Side-chain substitutions in a minibinder against a Rhodobacterales aldolase

The target is 2,4-dihydroxyhept-2-ene-1,7-dioic acid aldolase from Rhodobacterales.

Target sequence: MNARATLETEKGSRYMAALCHHFGRKLETGLDGGSGWINFPFGRCELLATDSTLNLRVAAQTAPELGKLKGVVTSHLERFAFRENPQLEWIGAPQGDGPTDLDQ

Starting minibinder sequence: SNMTKEELEIEAEDAAQRMMSMAKSMLIASGTGEFTEEAKAEIKKMYKVDAKMYEEHVGEKFLTLDQFYELVKKH

Backbone model:
């Protein structure tokens, strides 16, 4: 089960680094150019930062786990981005839009 | 082996995130949706340090204490 969200921001790389650093204290994370990822026990979050956006994709095996993952990522991003008062909207990702767009 | 400017910024932002998480836990533990006076006293000690570090290393103003409480209640 997958969902995606996009935040319009010029600080996307900054927020991605902050998220990966924060969760990387206890979880496997990675950063490579404009791309990042976080492996949660209940799913995976992939991030792609451009000059004007931060793109998020979350995947989990069950609807409750997907909901938890969306909630955790949303709350932490909202706290890092408090100056922007972000409003994330999560939508389902199409099957063919997988995580092949790491650092385009 | 000193941290870079970028690493210091990230560490200061992460410390602020951890302070918000601790404050959220105190709010939940109150059982009322309001901070106790004891929680406010502990938060103020952390805030004095972490807000200063945020402003020093991030180079931007941090939340006021009142704005901090409102953000934690909201998120």
């Amino acid at each position: 089960m997958n969902a995606r969200a996009t935040l319009e921001t010029e600080k996307g790389s900054r927020y991605m680094a902050a998220l990966c650093h924060h969760f990387g204290r206890k979880l496997e994370t990675g950063l490579d150019g404009g791309s990042g990822w976080i492996n949660f026990p209940f799913g995976r979050c992939e991030l792609l930062a451009t000059d004007s956006t931060l793109n998020l994709r979350v995947a989990a095996q069950t609807a409750p786990e997907l909901g938890k993952l969306k909630g955790v990522v949303t709350s932490h991003l909202e706290r890092f981005a408090f100056r922007e008062n972000p409003q994330l909207e999560w939508i389902g990702a199409p099957q063919g839009d997988g995580p092949t767009d790491l650092d385009q | 082996s000193n941290m870079t400017k970028e690493e210091l910024e990230i560490e200061a932002e992460d410390a602020a995130q951890r302070m918000m998480s601790m404050a959220k836990s105190m709010l939940i533990a109150s059982g009322t949706g309001e901070f106790t006076e004891e929680a406010k006293a502990e938060i103020k000690k952390m805030y004095k340090v972490d807000a200063k570090m945020y402003e020093e290393h991030v180079g931007e103003k941090f939340l006021t204490l009142d704005q901090f409480y409102e953000l934690v209640k909201k998120h």

All structures and effects on binding described here are a prediction model's presumably reasonable guesses, not measurements.

The first mutant changes Arg18 to Gly in the binder's first helix, where the arginine lies against target Arg25 despite their like charges. Modelled in complex with the target, this variant is seemingly a far weaker binder than the starting design, which remains the current lead. No reliable binding arrangement emerges. Glycine removes the side-chain contact and probably also destabilizes the helix.

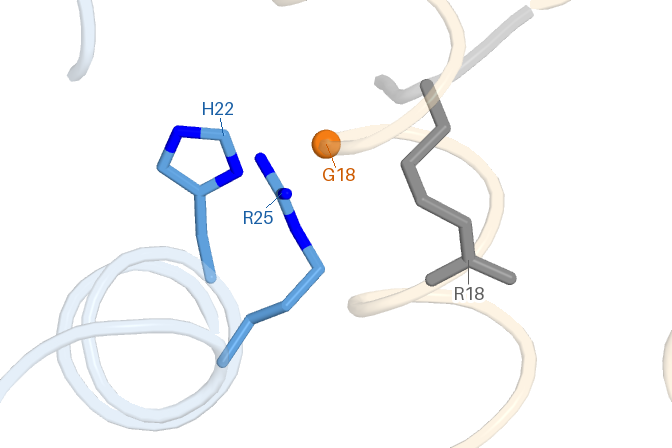
Binder Arg18 to Gly near target His22 and Arg25, with the old side chain gray, the new residue orange and target residues blue. Dashes in these pictures mark polar contacts in a single prediction; some don't hold up in repeat predictions, and the text doesn't count them.

Ile10 to Leu alters a first-helix residue that rests on target His21. The leucine form is predicted to perform better than the current lead and takes its place. Leu10 keeps the His21 contact and also reaches Ala17 and Ala18 on the same target helix. Leucine branches farther from the backbone than isoleucine, which may help it cover these small nonpolar side chains.

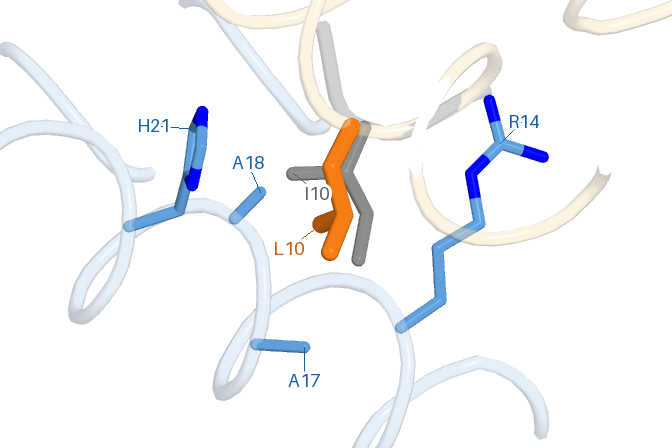
Binder Ile10 to Leu beside target Arg14, Ala17, Ala18 and His21.

Leu71 to Lys replaces a third-helix residue that lies against target Phe82. This form is expected to grip the target much less tightly than the current lead, and it cannot be placed with confidence. The likely cost is a charged group where the phenyl ring had a hydrophobic partner.

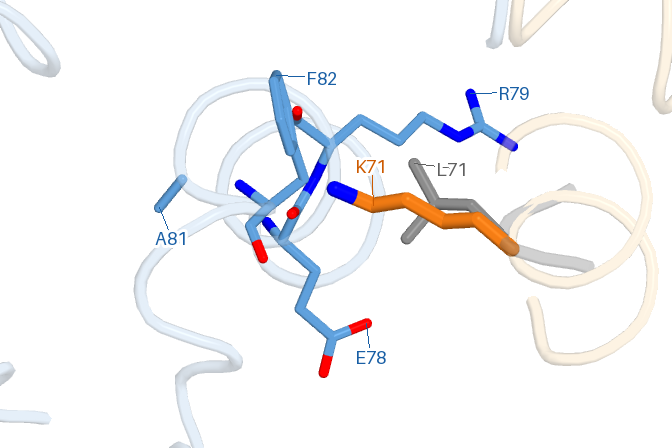
Binder Leu71 to Lys, laid onto the earlier design's pose, with target Glu78, Arg79, Ala81 and Phe82.

In the binder's second helix, Val58 to Trp enlarges a residue that only grazes target Arg14. Judged against the current lead, the mutant's predicted hold is far looser. Its position on the target is uncertain, so contacts offer no explanation, though the indole ring may simply be too large for the space.

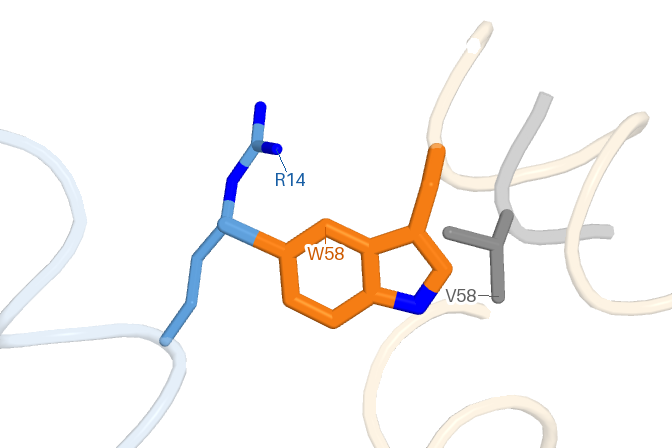
Binder Val58 to Trp beside target Arg14.

A triple mutant combines Glu11 to Leu in the first helix with Glu60 to Trp and Lys61 to Tyr in the loop after the second. Binder Glu11 hydrogen-bonds to target His21, Glu60 forms salt bridges with target Lys11, Arg14 and Arg83, and the Lys61 backbone hydrogen-bonds to target Arg83. The computed association is strongly disfavored relative to the current lead. The binder sits differently, and none of the new residues keeps a steady contact. Losing the acid among basic target residues is a plausible cause, but the substitutions are not separated here.

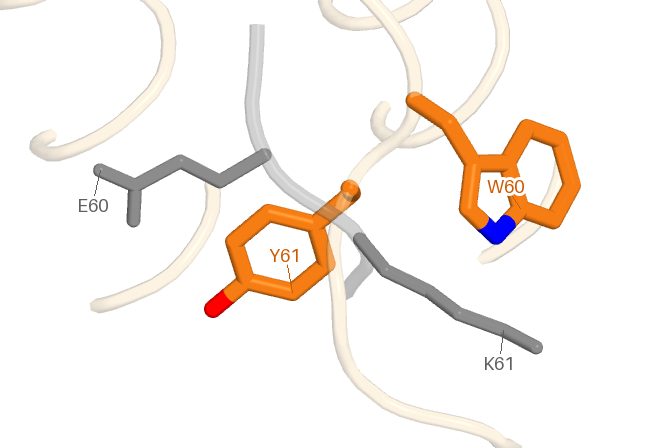
Binder Glu60 to Trp and Lys61 to Tyr, with the old binder laid onto the new pose and no target residue near enough to draw.

Leu63 to Tyr changes another residue of that loop, one that touches target Phe82. In the model, this variant appears to be a much weaker binder than the current lead and finds no convincing fit. A larger, rigid ring with a polar tip may not settle beside Phe82 as leucine does.

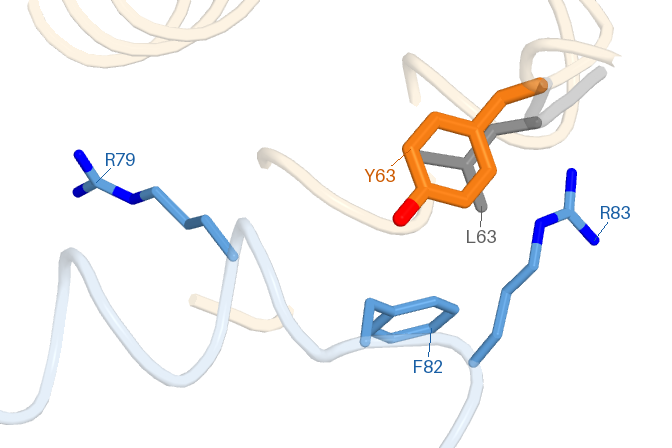
Binder Leu63 to Tyr with target Arg79, Phe82 and Arg83.

Glu11 to Ser shortens the first-helix side chain that hydrogen-bonds to target His21. Against the target, the serine form is predicted to perform worse than the current lead. Ser11 only brushes the histidine, and its short reach or lower helix propensity may be responsible.

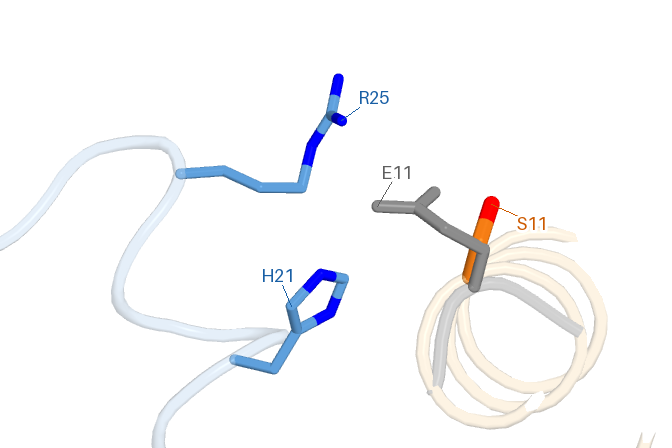
Binder Glu11 to Ser near target His21 and Arg25.

Glu11 to Tyr puts an aromatic ring in place of the same partner of target His21. The modelled tyrosine form grips the target far less tightly than the current lead. The hydrogen bond is gone and the ring scarcely meets His21, suggesting that aromatic bulk finds no useful surface here.

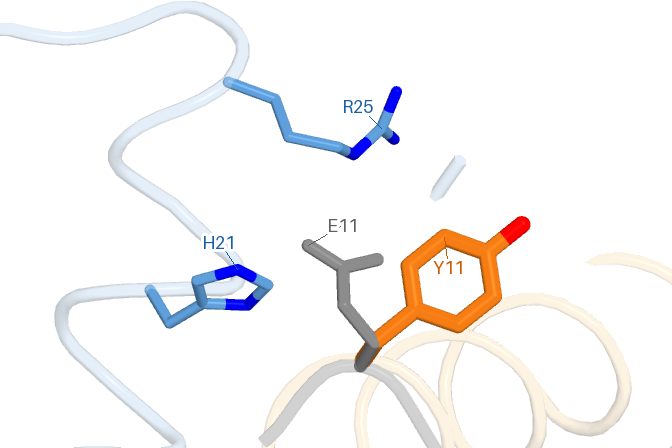
Binder Glu11 to Tyr near target His21 and Arg25.

The next mutant joins Leu10 to Asn in the first helix, Tyr54 to Met in the second and Glu60 to Asp in the loop. Leu10 covers target Ala17, Ala18 and His21, Tyr54 leans on target Phe82, and Glu60 pairs with target Lys11, Arg14 and Arg83. Beside the current lead, its computed hold is much looser, with no dependable geometry. A polar amide on the alanine patch, a missing aromatic ring and a shorter acid could each contribute.

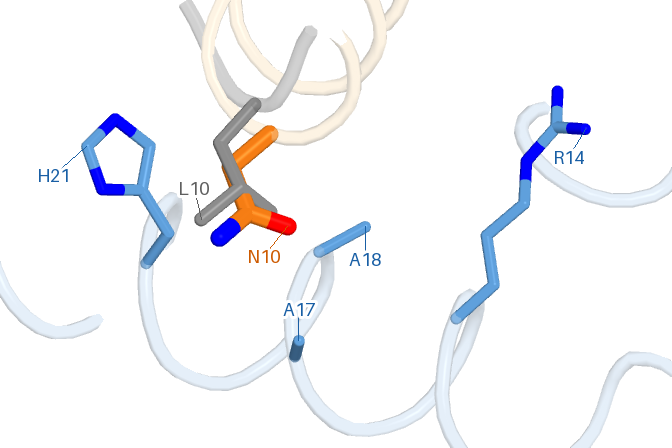
Binder Leu10 to Asn, laid onto the earlier design's pose, with target Arg14, Ala17, Ala18 and His21.

Arg18 to Gln removes the positive charge from the first-helix residue lying against target Arg25. For this binder, the predicted association is disfavored relative to the current lead. Gln18 hardly reaches Arg25, which now forms a salt bridge with binder Glu11, while binder Lys74 loses its hydrogen bond to target Asn85. In this setting, arginine's packing may be worth more than its charge repulsion costs.

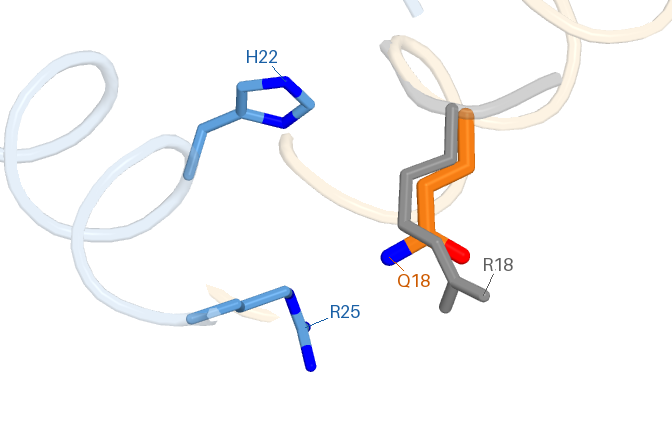
Binder Arg18 to Gln near target His22 and Arg25.

Leu71 to Phe makes the third-helix neighbor of target Phe82 aromatic. Modelled with the target, the variant is seemingly a stronger binder, and it becomes the current lead. Phe71 touches target Arg79 as well as Phe82, and binder Glu11 gains a salt bridge to target Arg25. Hydrogen bonds from binder Ser21 to target Arg79 and binder Lys74 to target Asn85 disappear, as does the packing of binder His75 against target Glu78. The broader nonpolar contact probably outweighs these losses, consistent with lysine's poor showing here.

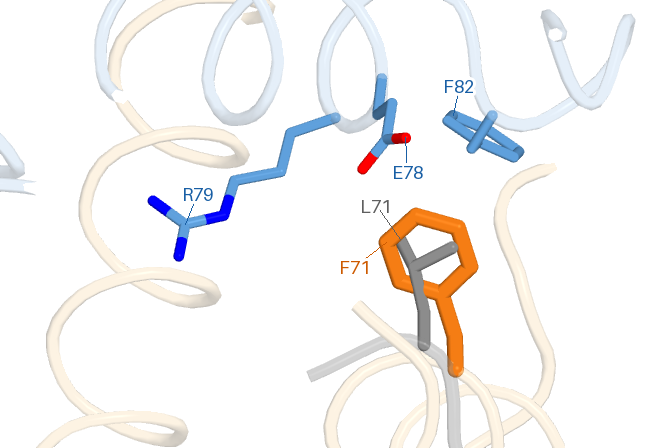
Binder Leu71 to Phe with target Glu78, Arg79 and Phe82.

Leu10 to Gln alters the first-helix residue covering target Ala17, Ala18 and His21. The glutamine form is expected to perform far worse than the current lead, and the model yields no trustworthy complex. Alanine side chains offer an amide no hydrogen bonds, so burying one against them is probably costly.

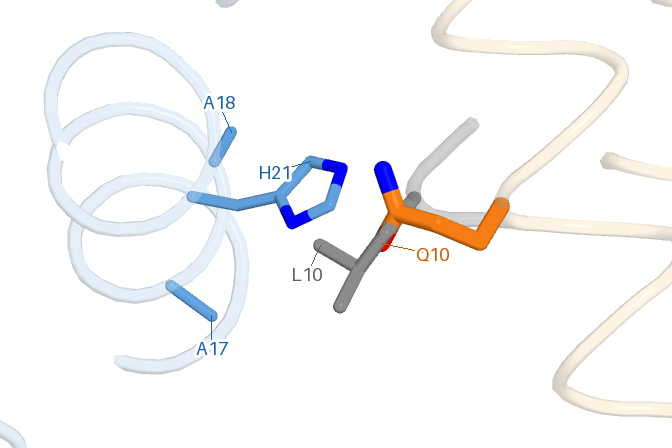
Binder Leu10 to Gln beside target Ala17, Ala18 and His21.

Another mutant combines Leu10 to Ala and Met22 to Val in the first helix with Tyr54 to Arg in the second. Leu10 covers the target's alanine patch and His21, Met22 has no lasting target contact, and Tyr54 touches target Phe82 and hydrogen-bonds to target Arg83. This form is predicted to grip much less tightly than the current lead. Its placement is unresolved and no single substitution can be blamed, though alanine may leave the patch uncovered and arginine may repel target Arg83.

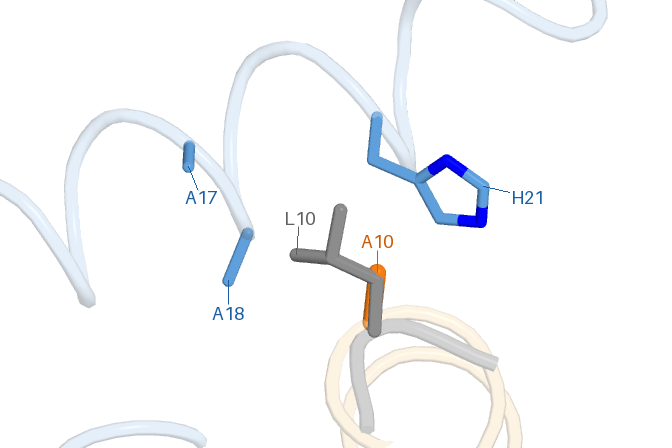
Binder Leu10 to Ala, laid onto the earlier design's pose, with target Ala17, Ala18 and His21.

Arg18 to Gln and Lys24 to Ser in the first helix are next combined with Lys61 to Glu in the loop. Arg18 sits near target Arg25, Lys24 grazes target Arg79, and the Lys61 backbone hydrogen-bonds to target Arg83. Judged against the current lead, the modelled hold is firmer, and all three substitutions are carried forward. Gln18 lightly touches target His22, Arg25 and Gln104, Ser24 makes no steady contact, and Glu61 keeps the backbone bond. Binder Gln17 trades a hydrogen bond to the backbone of target His76 for one to target His22, and binder His75 regains target Glu78. Binder Leu10 and Glu60 stop packing against target Ala18 and Arg83, respectively. A more negative binder plausibly suits this arginine-rich surface, but no one substitution earns the credit, and Arg18 to Gln alone fares worse in an earlier background.

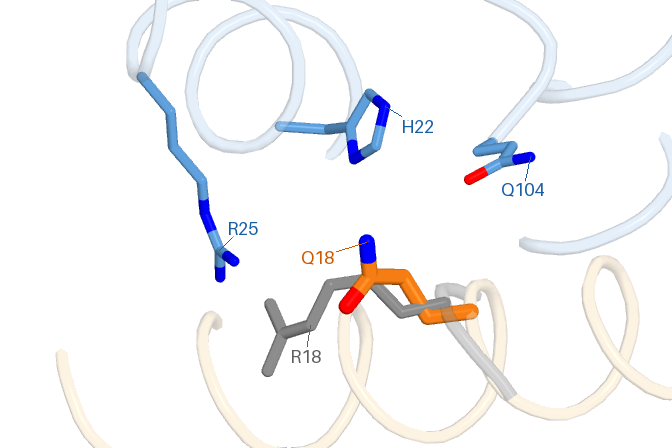
Binder Arg18 to Gln with target His22, Arg25 and Gln104.

Asp14 to Glu lengthens a first-helix acid that touches and hydrogen-bonds to target His22 and forms a salt bridge with target Arg25. The computed association is about on par with that of the current lead, which is retained. Glu14 keeps the His22 interactions but loses the salt bridge, suggesting that this ion pair is dispensable or that glutamate's helix preference compensates.

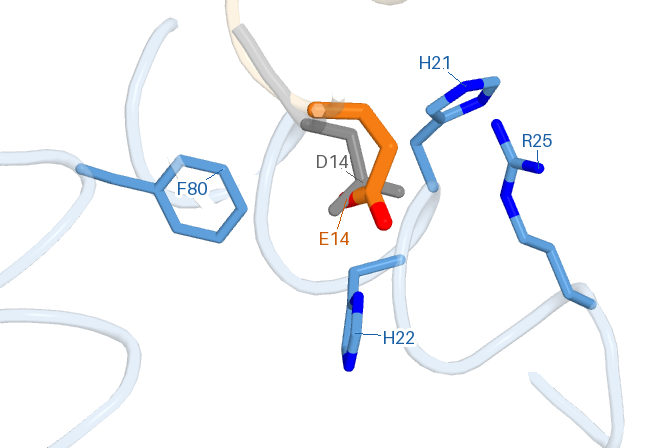
Binder Asp14 to Glu with target His21, His22, Arg25 and Phe80.

Glu11 to Gln neutralizes the first-helix residue that now both hydrogen-bonds to target His21 and pairs with target Arg25. In the modelled complex, the variant seems little different as a binder, and the current lead stays. Gln11 makes only glancing contact with His21, so a long polar side chain may matter more here than either specific bond.

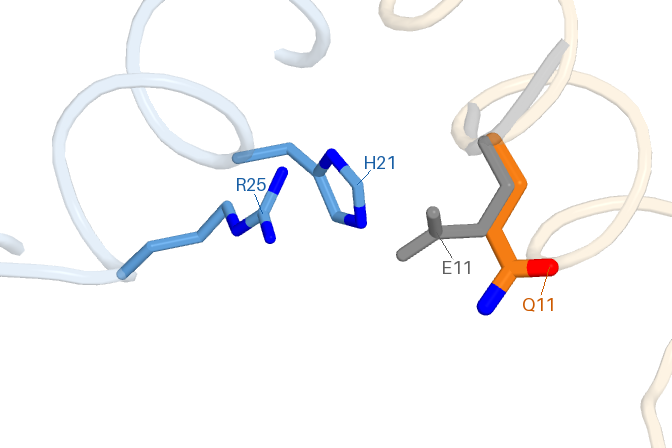
Binder Glu11 to Gln near target His21 and Arg25.

Glu11 to Leu, this time alone, makes that partner of target His21 and Arg25 nonpolar. The leucine form is predicted to perform worse than the current lead. Leu11 merely skims His21, binder Leu10 regains target Ala18, and binder Gln17 shifts its hydrogen bond from target His22 to the His76 backbone. Since glutamine gives up the same bonds at position 11 without evident cost, the loss of polarity is the likelier cause.

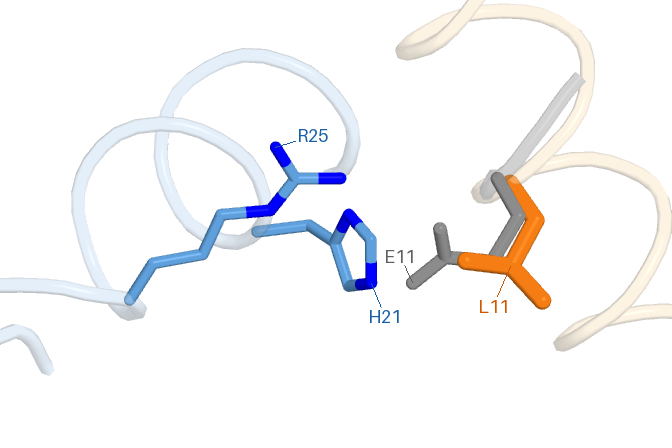
Binder Glu11 to Leu near target His21 and Arg25.

Ser21 to Thr adds a methyl group to a first-helix residue that hydrogen-bonds to the backbone of target Asp103 and touches target Gln104. This form is expected to grip less tightly than the current lead. Thr21 bonds to target Arg79 instead, while binder Leu10 again picks up target Ala18 and binder Gln17 switches from target His22 to the His76 backbone. The branched side chain may fit poorly beside the end of the target chain.

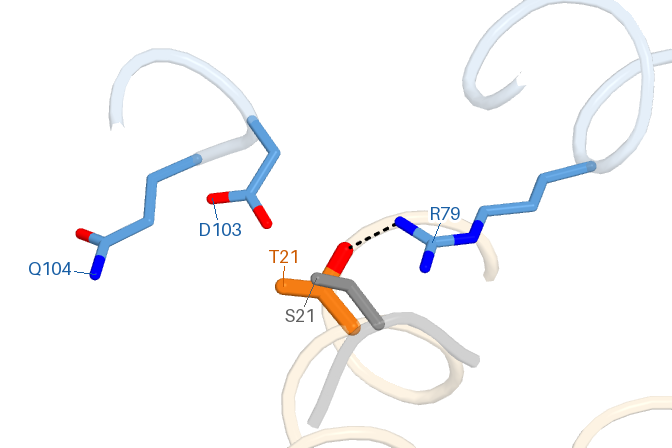
Binder Ser21 to Thr with target Arg79, Asp103 and Gln104.

Gln17 to Leu and Met20 to Phe in the first helix come together with Val49 to Ala in the second. Gln17 hydrogen-bonds to target His22 and Arg79 and lies against target His76, Arg79 and Phe80. Met20 touches target Arg79 and Phe82, while Val49 has no steady target contact. The mutant's predicted hold is looser than the current lead's. Leu17 and Phe20 keep the same neighbors, but leucine cannot make glutamine's hydrogen bonds. Elsewhere, binder Glu9 and Glu60 gain salt bridges to target Arg14 and Arg83, respectively, and binder Leu10 regains target Ala18. The lost hydrogen bonds may outweigh these gains, though the other two substitutions could share the blame.

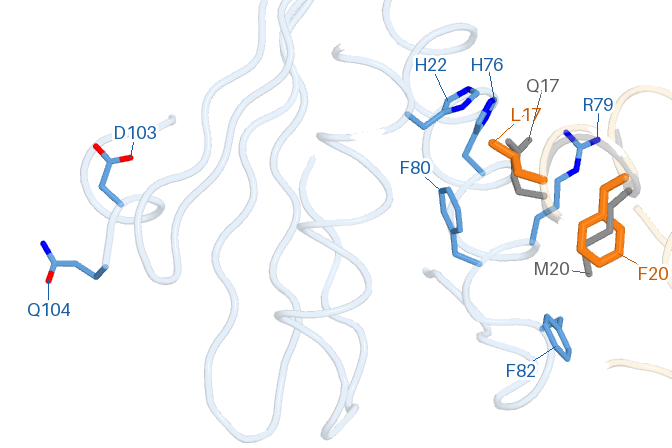
Binder Gln17 to Leu and Met20 to Phe among target residues including His22, His76, Arg79, Phe80 and Phe82.

The best design of the series carries Ile10 to Leu, Arg18 to Gln, Lys24 to Ser, Lys61 to Glu and Leu71 to Phe. It is predicted to bind far better than the starting design, and its interface is modelled with confidence.

Final sequence: SNMTKEELELEAEDAAQQMMSMASSMLIASGTGEFTEEAKAEIKKMYKVDAKMYEEHVGEEFLTLDQFYEFVKKH

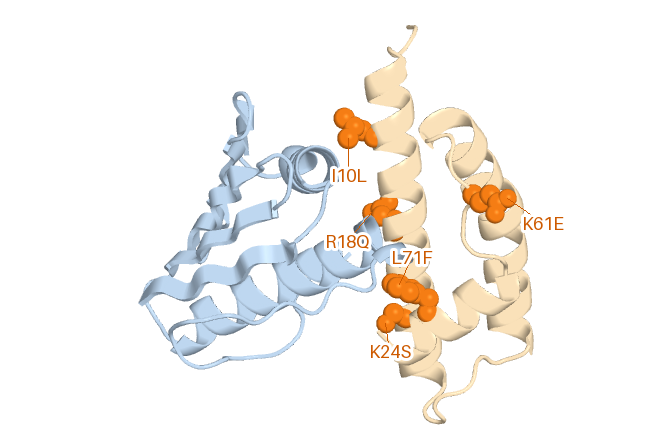
The whole final complex, with the target pale blue, the binder pale orange and side chains that differ from the start as orange spheres.

The predictions favor a binder with two nonpolar anchors. One is leucine at position 10, against target Ala17 and His21. The other surrounds target Phe82 with binder Met20, Tyr54, Phe62, Leu63 and Phe71, with phenylalanine preferred to leucine at position 71. Polar residues complete the interface: either acid at binder position 14 for target His22, glutamate or glutamine at 11, and serine rather than threonine at 21. Binder Glu13 pairs with target Arg14 but is never varied. Combined substitutions suggest, less firmly, keeping binder Gln17 for its hydrogen bonds and Glu60 for target Lys11 and Arg14, and reducing the binder's positive charge.

The predictions disfavor amides at binder position 10, lysine at 71, glycine at 18, tryptophan at 58, tyrosine at 63, and short, nonpolar or aromatic side chains at 11.